# Fitting a minibinder to an MmpS family protein

A phenylalanine stands out among the serines, threonines and alanines on the strands of our target, an MmpS family transport accessory protein from Streptomyces. A 66-residue minibinder is modelled against this surface.

Target sequence: MRYEVTGTAESVSIAYSTWQDGDQSTSQVTARSLPWTKEVTAKGFMKGATLGVTLGESGGEVACSVIVDDQPPRRATASGAFATATCSGS

Starting binder: SAAIRRNAREVLRQLDEHPDEAVLAAMNFARVAARALGMPPLPLNHPKRSDADRLKEYIEEIIRNA

Co-folded model of the target and the binder:
Amino acid sequence: MRYEVTGTAESVSIAYSTWQDGDQSTSQVTARSLPWTKEVTAKGFMKGATLGVTLGESGGEVACSVIVDDQPPRRATASGAFATATCSGS
Amino acid sequence: SAAIRRNAREVLRQLDEHPDEAVLAAMNFARVAARALGMPPLPLNHPKRSDADRLKEYIEEIIRNA
């Protein structure tokens, strides 16, 4: 599966679901350039994948996407300072 | 700031309505907002549905400090 964050913003905080040793976990990164993409392995587990994006004080416009195999992307958008977008794989 | 308060209230609404889907984004928002306000960080790295009440309490504190 793949997470994508697109748009225009000086920086964005990105949190997303990962799987380690069969357990679901969360990773966080601050991206200072877009687009940002991350490919993760979710072997046999499609439900519960989540991508959250929060804009900083400078605001901007962002879209998140969760792409699971051949399925249509699941998307959401946010704009403005401290605005949050959430995308789920299920 | 008004932007922090407005977005915090929306996050609280999402936690009430869709906790399974909202906890990760709520944690992420709380980290960003708390840093901007100079608040101590929430020691929560892998949010689950059972953390929703704890996140709500912290986000309510964010509103009080905004």

Initially, the binder's Ile4 and Asn7 (helix 1) and Val32 and Ala36 (helix 2) surround target Phe82. Binder Leu24, Ala25 and Asn28, also in helix 2, lie across the strands, while loop residues His46 and Pro47 meet target Thr26.

Each trial makes replacements in the reference, the best binder so far, and they are carried forward only if the variant outranks it. All structures and effects described here come from computation, with none measured in the laboratory.

## Trial 1: p.Ile4Phe, p.Asn7Tyr, p.Phe29Ile

What if helix 1 gains two aromatic rings and helix 2 gives one up?

Result: Predicted binding is far weaker. No reliable complex emerges, so the cause is uncertain. Binder Ile4 and Asn7 both rest against target Phe82 in the reference, and two rings might crowd that space.

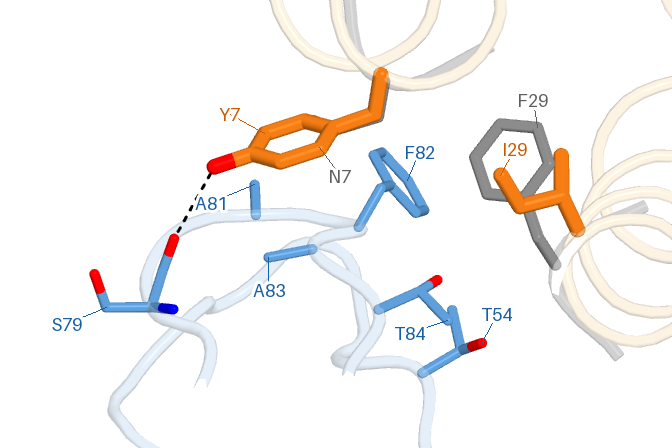
Binder p.Asn7Tyr and p.Phe29Ile (old side chains gray, new orange) near target Thr54, Ala81 and Phe82 (blue). Here and below, any dashes link polar atoms that lie close in one sampled model; only those that persist from model to model count as bonds in the text.

## Trial 2: p.Ala25Ser, p.Asn45His

What do a hydroxyl in helix 2 and a histidine in the loop do?

Result: The pair is predicted to be beneficial and enters the reference. Binder Ser25 keeps alanine's contact with target Thr86 and adds a hydrogen bond to it, a natural pairing for two small hydroxyl residues. That bond may explain the gain, since binder residue 45 only grazes target Thr26 either way.

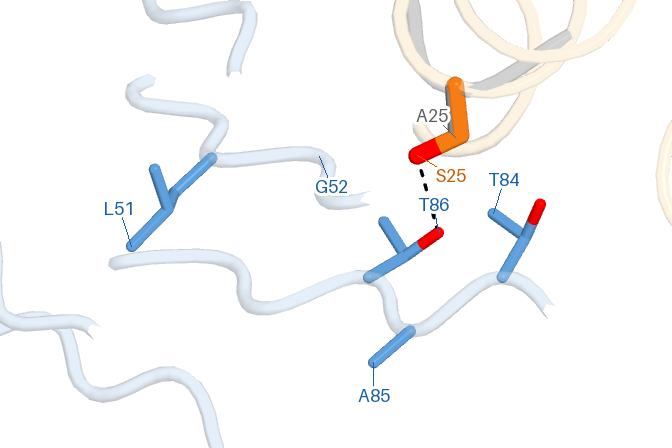
Binder p.Ala25Ser beside target Thr84 and Thr86.

## Trial 3: p.Ile4Gly, p.Asn28Asp, p.Arg31Gln

How does glycine in helix 1 combine with a more negative helix 2?

Result: Predicted binding is sharply reduced. Lacking a side chain, glycine nearly loses target Phe82. Binder Asp28 still hydrogen-bonds to target Ser13 and Thr54 but loses the bond to Ser13's backbone, perhaps because aspartate lacks asparagine's amide donor. Binder residue 31 stays peripheral.

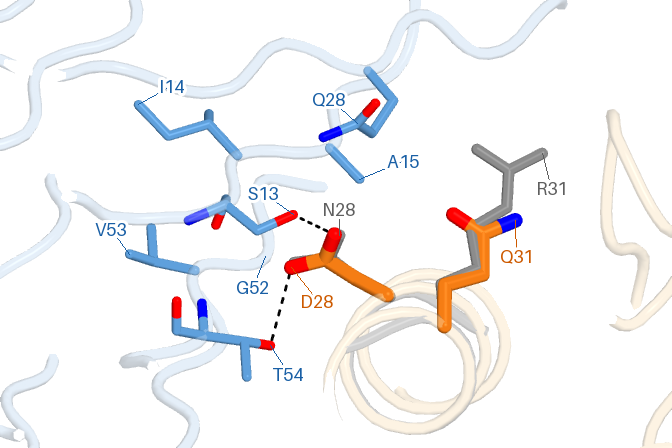
Binder p.Asn28Asp and p.Arg31Gln with target Ser13, Gln28 and Thr54.

## Trial 4: p.Asn7Phe, p.Val32Ala, p.Ala33Glu

What follows from adding a ring, shortening a valine and introducing an acid?

Result: The set is predicted to be strongly deleterious, and its placement is unreliable. Possible causes are that phenylalanine's ring cannot reproduce binder Asn7's hydrogen bond to the target Ala81 backbone, and that alanine offers target Thr54 and Phe82 less surface than valine.

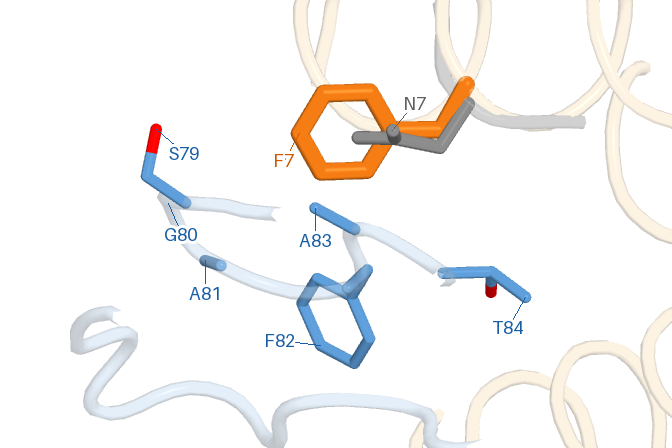
Binder p.Asn7Phe, laid onto the earlier design's pose, near target Ala81, Phe82 and Ala83.

## Trial 5: p.Leu24Ser, p.Arg31Tyr

How does helix 2 fare with a new serine and tyrosine?

Result: The variant is predicted to bind more weakly. Binder Leu24 covers target Ala15, Tyr16, Thr26 and Thr50, whereas serine only hydrogen-bonds to Thr26, probably a poor exchange for that nonpolar packing. Binder Tyr31 merely skims the target.

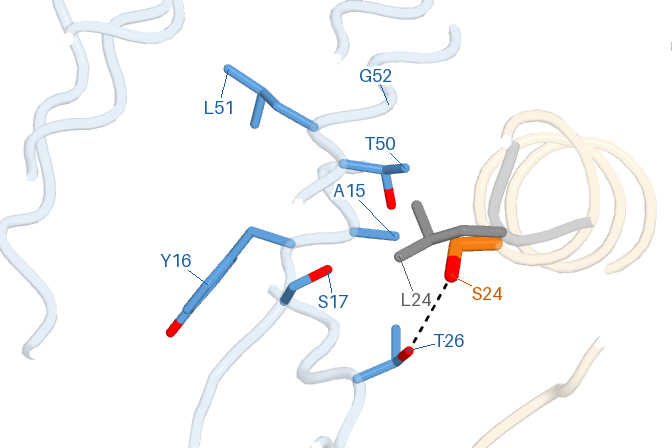
Binder p.Leu24Ser with target Ala15, Tyr16, Thr26 and Thr50.

## Trial 6: p.Ile4Met, p.Ser25Ala

What happens when methionine enters helix 1 and position 25 returns to alanine?

Result: This design is inferior by the score. Methionine keeps contact with target Phe82, while alanine meets target Thr86 without the hydrogen bond. This fits a useful role for serine's hydroxyl, although the flexible methionine could also contribute.

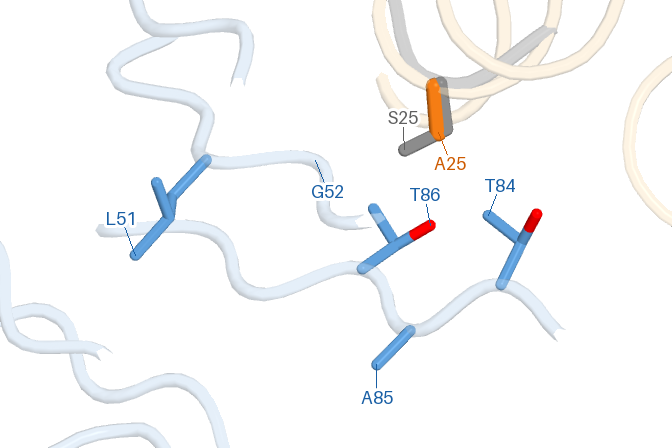
Binder p.Ser25Ala beside target Thr84 and Thr86.

## Trial 7: p.Asn7His, p.Leu24Asn, p.Phe29Tyr

What comes of histidine in helix 1 and a more polar helix 2?

Result: Predicted binding is much weaker. Binder His7 preserves asparagine's contacts, and residue 29 moves from target Thr54 to Phe82. Binder Asn24 hydrogen-bonds to target Ser17, Thr26 and Thr50 but leaves Ala15 and Tyr16. Burying an amide means stripping away its water, a cost these bonds may not repay.

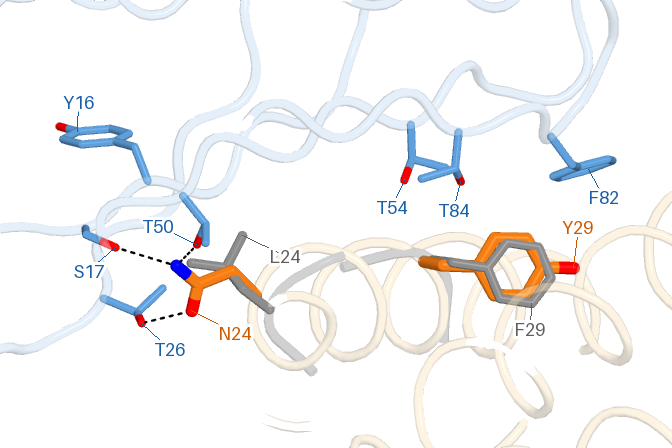
Binder p.Leu24Asn and p.Phe29Tyr with target Ser17, Thr26, Thr50 and Phe82.

## Trial 8: p.Ala3Ile, p.Ile4Leu, p.Met27Asp

What if helix 1's nonpolar residues are reshaped and helix 2 gains an acid?

Result: Predicted binding is improved, and all three replacements join the reference. Binder Ile3 settles against target Ala81, which alanine hardly reaches, and binder Leu4 maintains contact with target Phe82. Binder Asp27 has no lasting partner. Elsewhere, binder His46 gains contact with target Ser25, while binder Asn28 loses its hydrogen bond to target Thr54. Broader packing plausibly helps, though no replacement is tested alone.

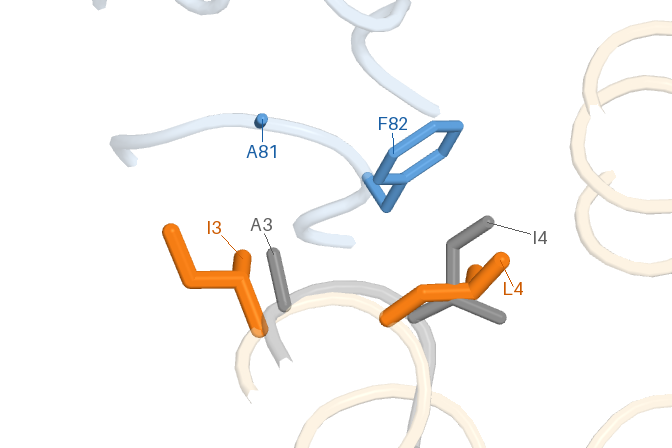
Binder p.Ala3Ile and p.Ile4Leu beside target Ala81 and Phe82.

## Trial 9: p.Leu4Met, p.Leu24Ile, p.Asn28Val

How do methionine in helix 1 and two beta-branched residues in helix 2 compare?

Result: Predicted binding is reduced. Methionine retains target Phe82, but isoleucine loses target Tyr16 and Thr26, and valine cannot supply asparagine's hydrogen bonds to target Ser13. New bonds elsewhere, to target Gln28 and Thr54, apparently do not compensate.

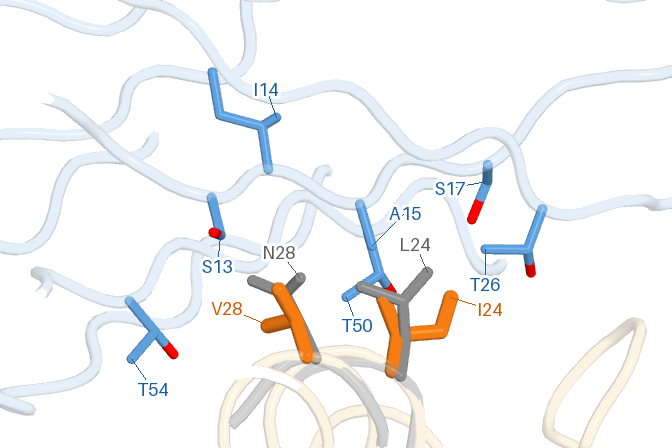
Binder p.Asn28Val and p.Leu24Ile with target Ser13, Ala15 and Thr50.

## Trial 10: p.Phe29Met, p.His46Asp

What is the effect of exchanging two rings for methionine and aspartate?

Result: The variant is predicted to bind far more weakly. Methionine preserves contact with target Thr54, so the loop is the likelier cause. Binder Asp46 loses histidine's packing against target Ser25 and Thr26 and its hydrogen bond to the Thr26 backbone. Neighbouring binder Pro47 also disengages.

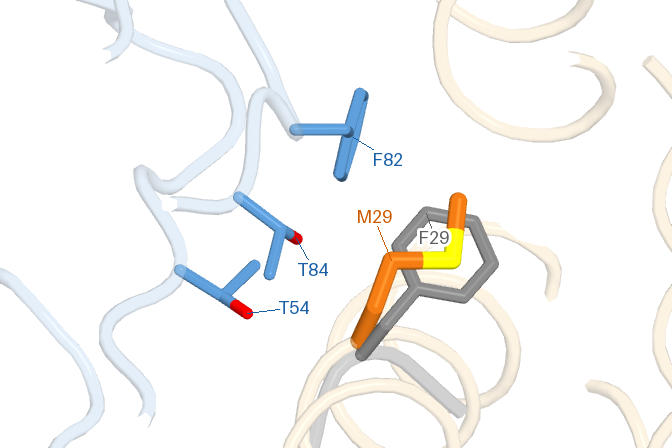
Binder p.Phe29Met near target Thr54, Phe82 and Thr84.

## Trial 11: p.Leu24Val, p.Val32Ser, p.Pro47Asp

What do smaller helix 2 side chains and a loop aspartate bring?

Result: Together they are predicted to be highly deleterious. Binder Val24 falls short of target Tyr16 and Thr26, serine only brushes target Thr54 and Phe82, and aspartate gives up proline's contact with target Thr26. Thinner packing in three places probably adds up.

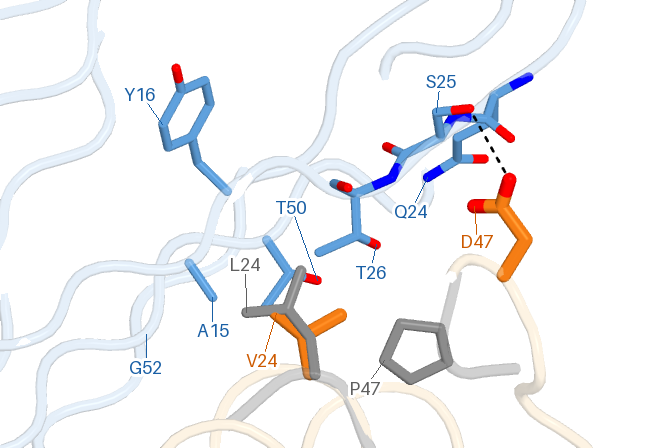
Binder p.Leu24Val and p.Pro47Asp with target Ala15, Tyr16 and Thr26.

## Trial 12: p.Phe29Lys, p.Pro47Arg

How does the design respond to positive charges in helix 2 and the loop?

Result: It is far inferior by the score, with no dependable pose to explain why. In the reference, binder Phe29 and Pro47 lean on target Thr54 and Thr26 respectively, and these uncharged threonines may suit flexible cations poorly.

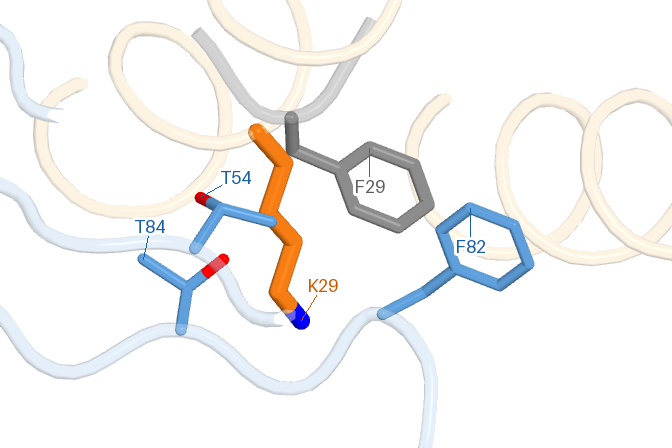
Binder p.Phe29Lys near target Thr54, Phe82 and Thr84.

## Trial 13: p.Ile3Glu, p.Leu24Trp, p.Ser25Glu

What if the helices take two glutamates and a tryptophan?

Result: Predicted binding is greatly reduced. Binder Glu3 scarcely reaches target Ala81, and tryptophan misses target Tyr16 despite its size. Binder Glu25 keeps a hydrogen bond to target Thr86 and adds contact with Thr84, but binder Phe29 loses target Thr54. The added bulk and charge may fit these strands poorly.

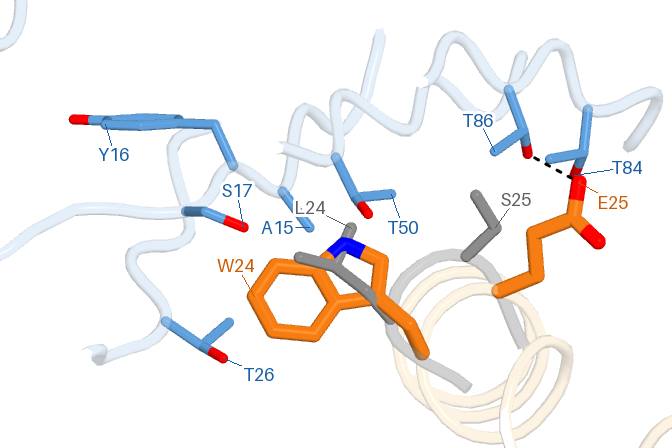
Binder p.Leu24Trp and p.Ser25Glu with target Ala15, Thr50, Thr84 and Thr86.

## Trial 14: p.Asn28Leu, p.Phe29Ile, p.Ala36Lys

How do two aliphatic residues and a lysine affect helix 2?

Result: Predicted binding is much weaker, and the complex cannot be modelled with confidence. Leucine's side chain cannot hydrogen-bond to target Ser13, and lysine might crowd target Phe82, but both explanations are tentative.

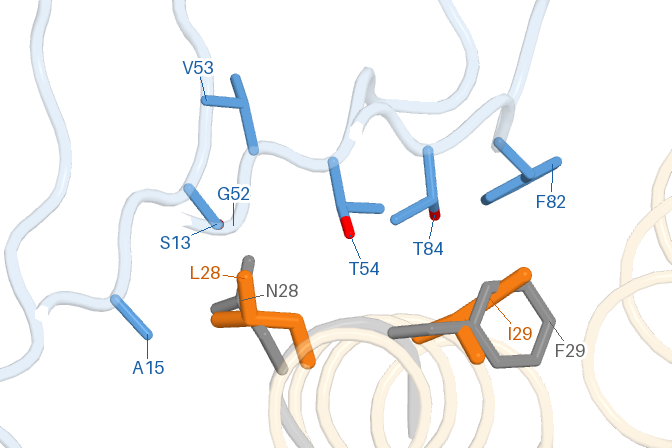
Binder p.Asn28Leu and p.Phe29Ile near target Ser13, Thr54 and Phe82.

## Trial 15: p.Val32Leu, p.Ala36Ile

What does extra nonpolar bulk late in helix 2 do?

Result: The pair is predicted to be deleterious. Binder Ile36 still meets target Phe82, but binder Leu32 only grazes target Thr54 and Phe82, where valine sits closely. Binder Phe29 also loses target Thr54, suggesting that larger side chains disturb the helix's fit.

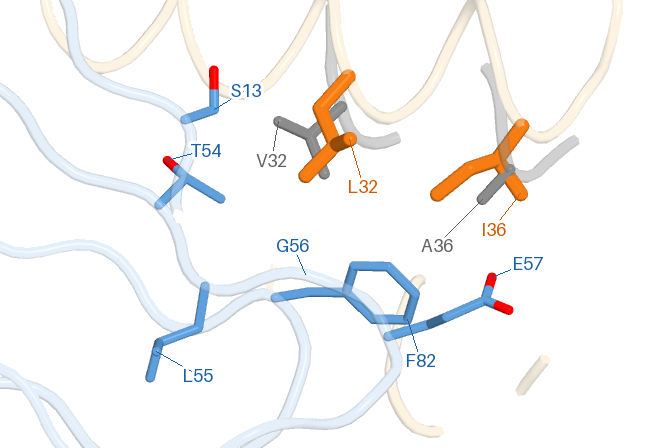
Binder p.Val32Leu and p.Ala36Ile with target Thr54, Gly56 and Phe82.

## Trial 16: p.Leu4Asn, p.Glu21Gln

What happens with a new amide in each helix?

Result: The design is predicted to bind much more weakly. Binder Gln21 gains contact with target Ser88, but asparagine hardly reaches target Phe82. The pose shifts, separating binder Ile3 from target Ala81 and binder Pro47 from target Thr26. Leucine against the aromatic ring may help position the whole binder.

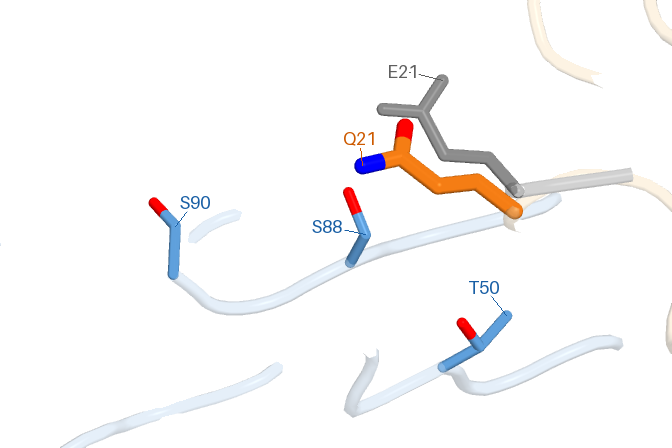
Binder p.Glu21Gln near target Thr50, Ser88 and Ser90.

## Trial 17: p.Ile3Thr, p.His46Gln, p.Pro47Lys

How does threonine in helix 1 combine with a rewritten loop?

Result: Predicted binding is weaker. Threonine retains target Ala81, but binder Gln46 makes no sustained contact and Lys47 just brushes target Thr26. The loop's lost contacts are again a plausible cause.

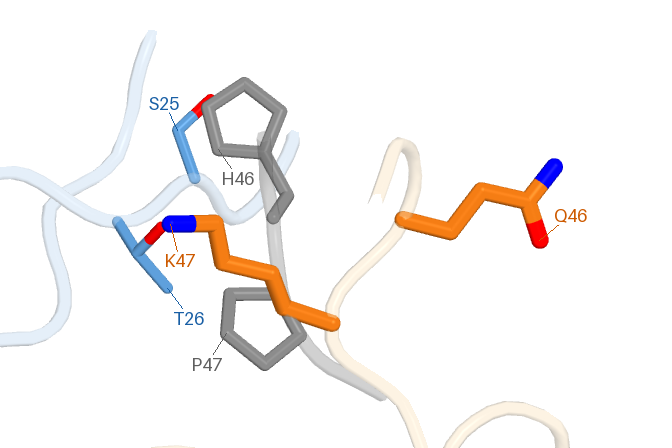
Binder p.His46Gln and p.Pro47Lys beside target Ser25 and Thr26.

## What this target wants from a binder

The best design comes from trial 8 and carries p.Ala3Ile, p.Ile4Leu, p.Ala25Ser, p.Met27Asp and p.Asn45His. Its interface is confidently modelled, and it is predicted to bind far more tightly than the start.

Final binder: SAILRRNAREVLRQLDEHPDEAVLSADNFARVAARALGMPPLPLHHPKRSDADRLKEYIEEIIRNA

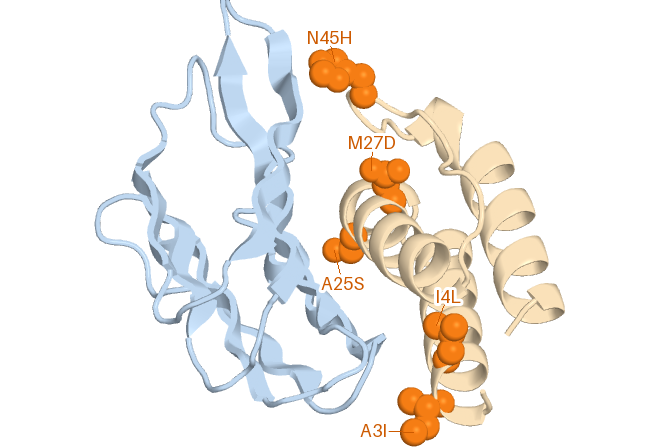
The final complex, with the target pale blue, the binder pale orange and side chains that differ from the start as orange spheres.

Because every trial combines replacements, preferences at single positions are inferences. Around target Ala81 and Phe82, the predictions favor aliphatic binder residues, Ile3 and Leu4 alongside compact Val32 and Ala36, with a hydrogen-bond donor such as binder Asn7 reaching the target backbone.

Across the strands, they favor binder Leu24 over target Ala15, Tyr16, Thr26 and Thr50, a patch that no tested alternative fully covers, and binder Phe29 against target Thr54. Small polar side chains supply hydrogen bonds, from binder Ser25 to target Thr86 and from binder Asn28 to target Ser13. In the loop, binder His46 and Pro47 hold target Thr26.

In the binder, the predictions argue against glycine or asparagine at position 4, polar or differently shaped residues at 24, losing the amide at 28, extra bulk at 32 and 36, and charged replacements at 46 and 47.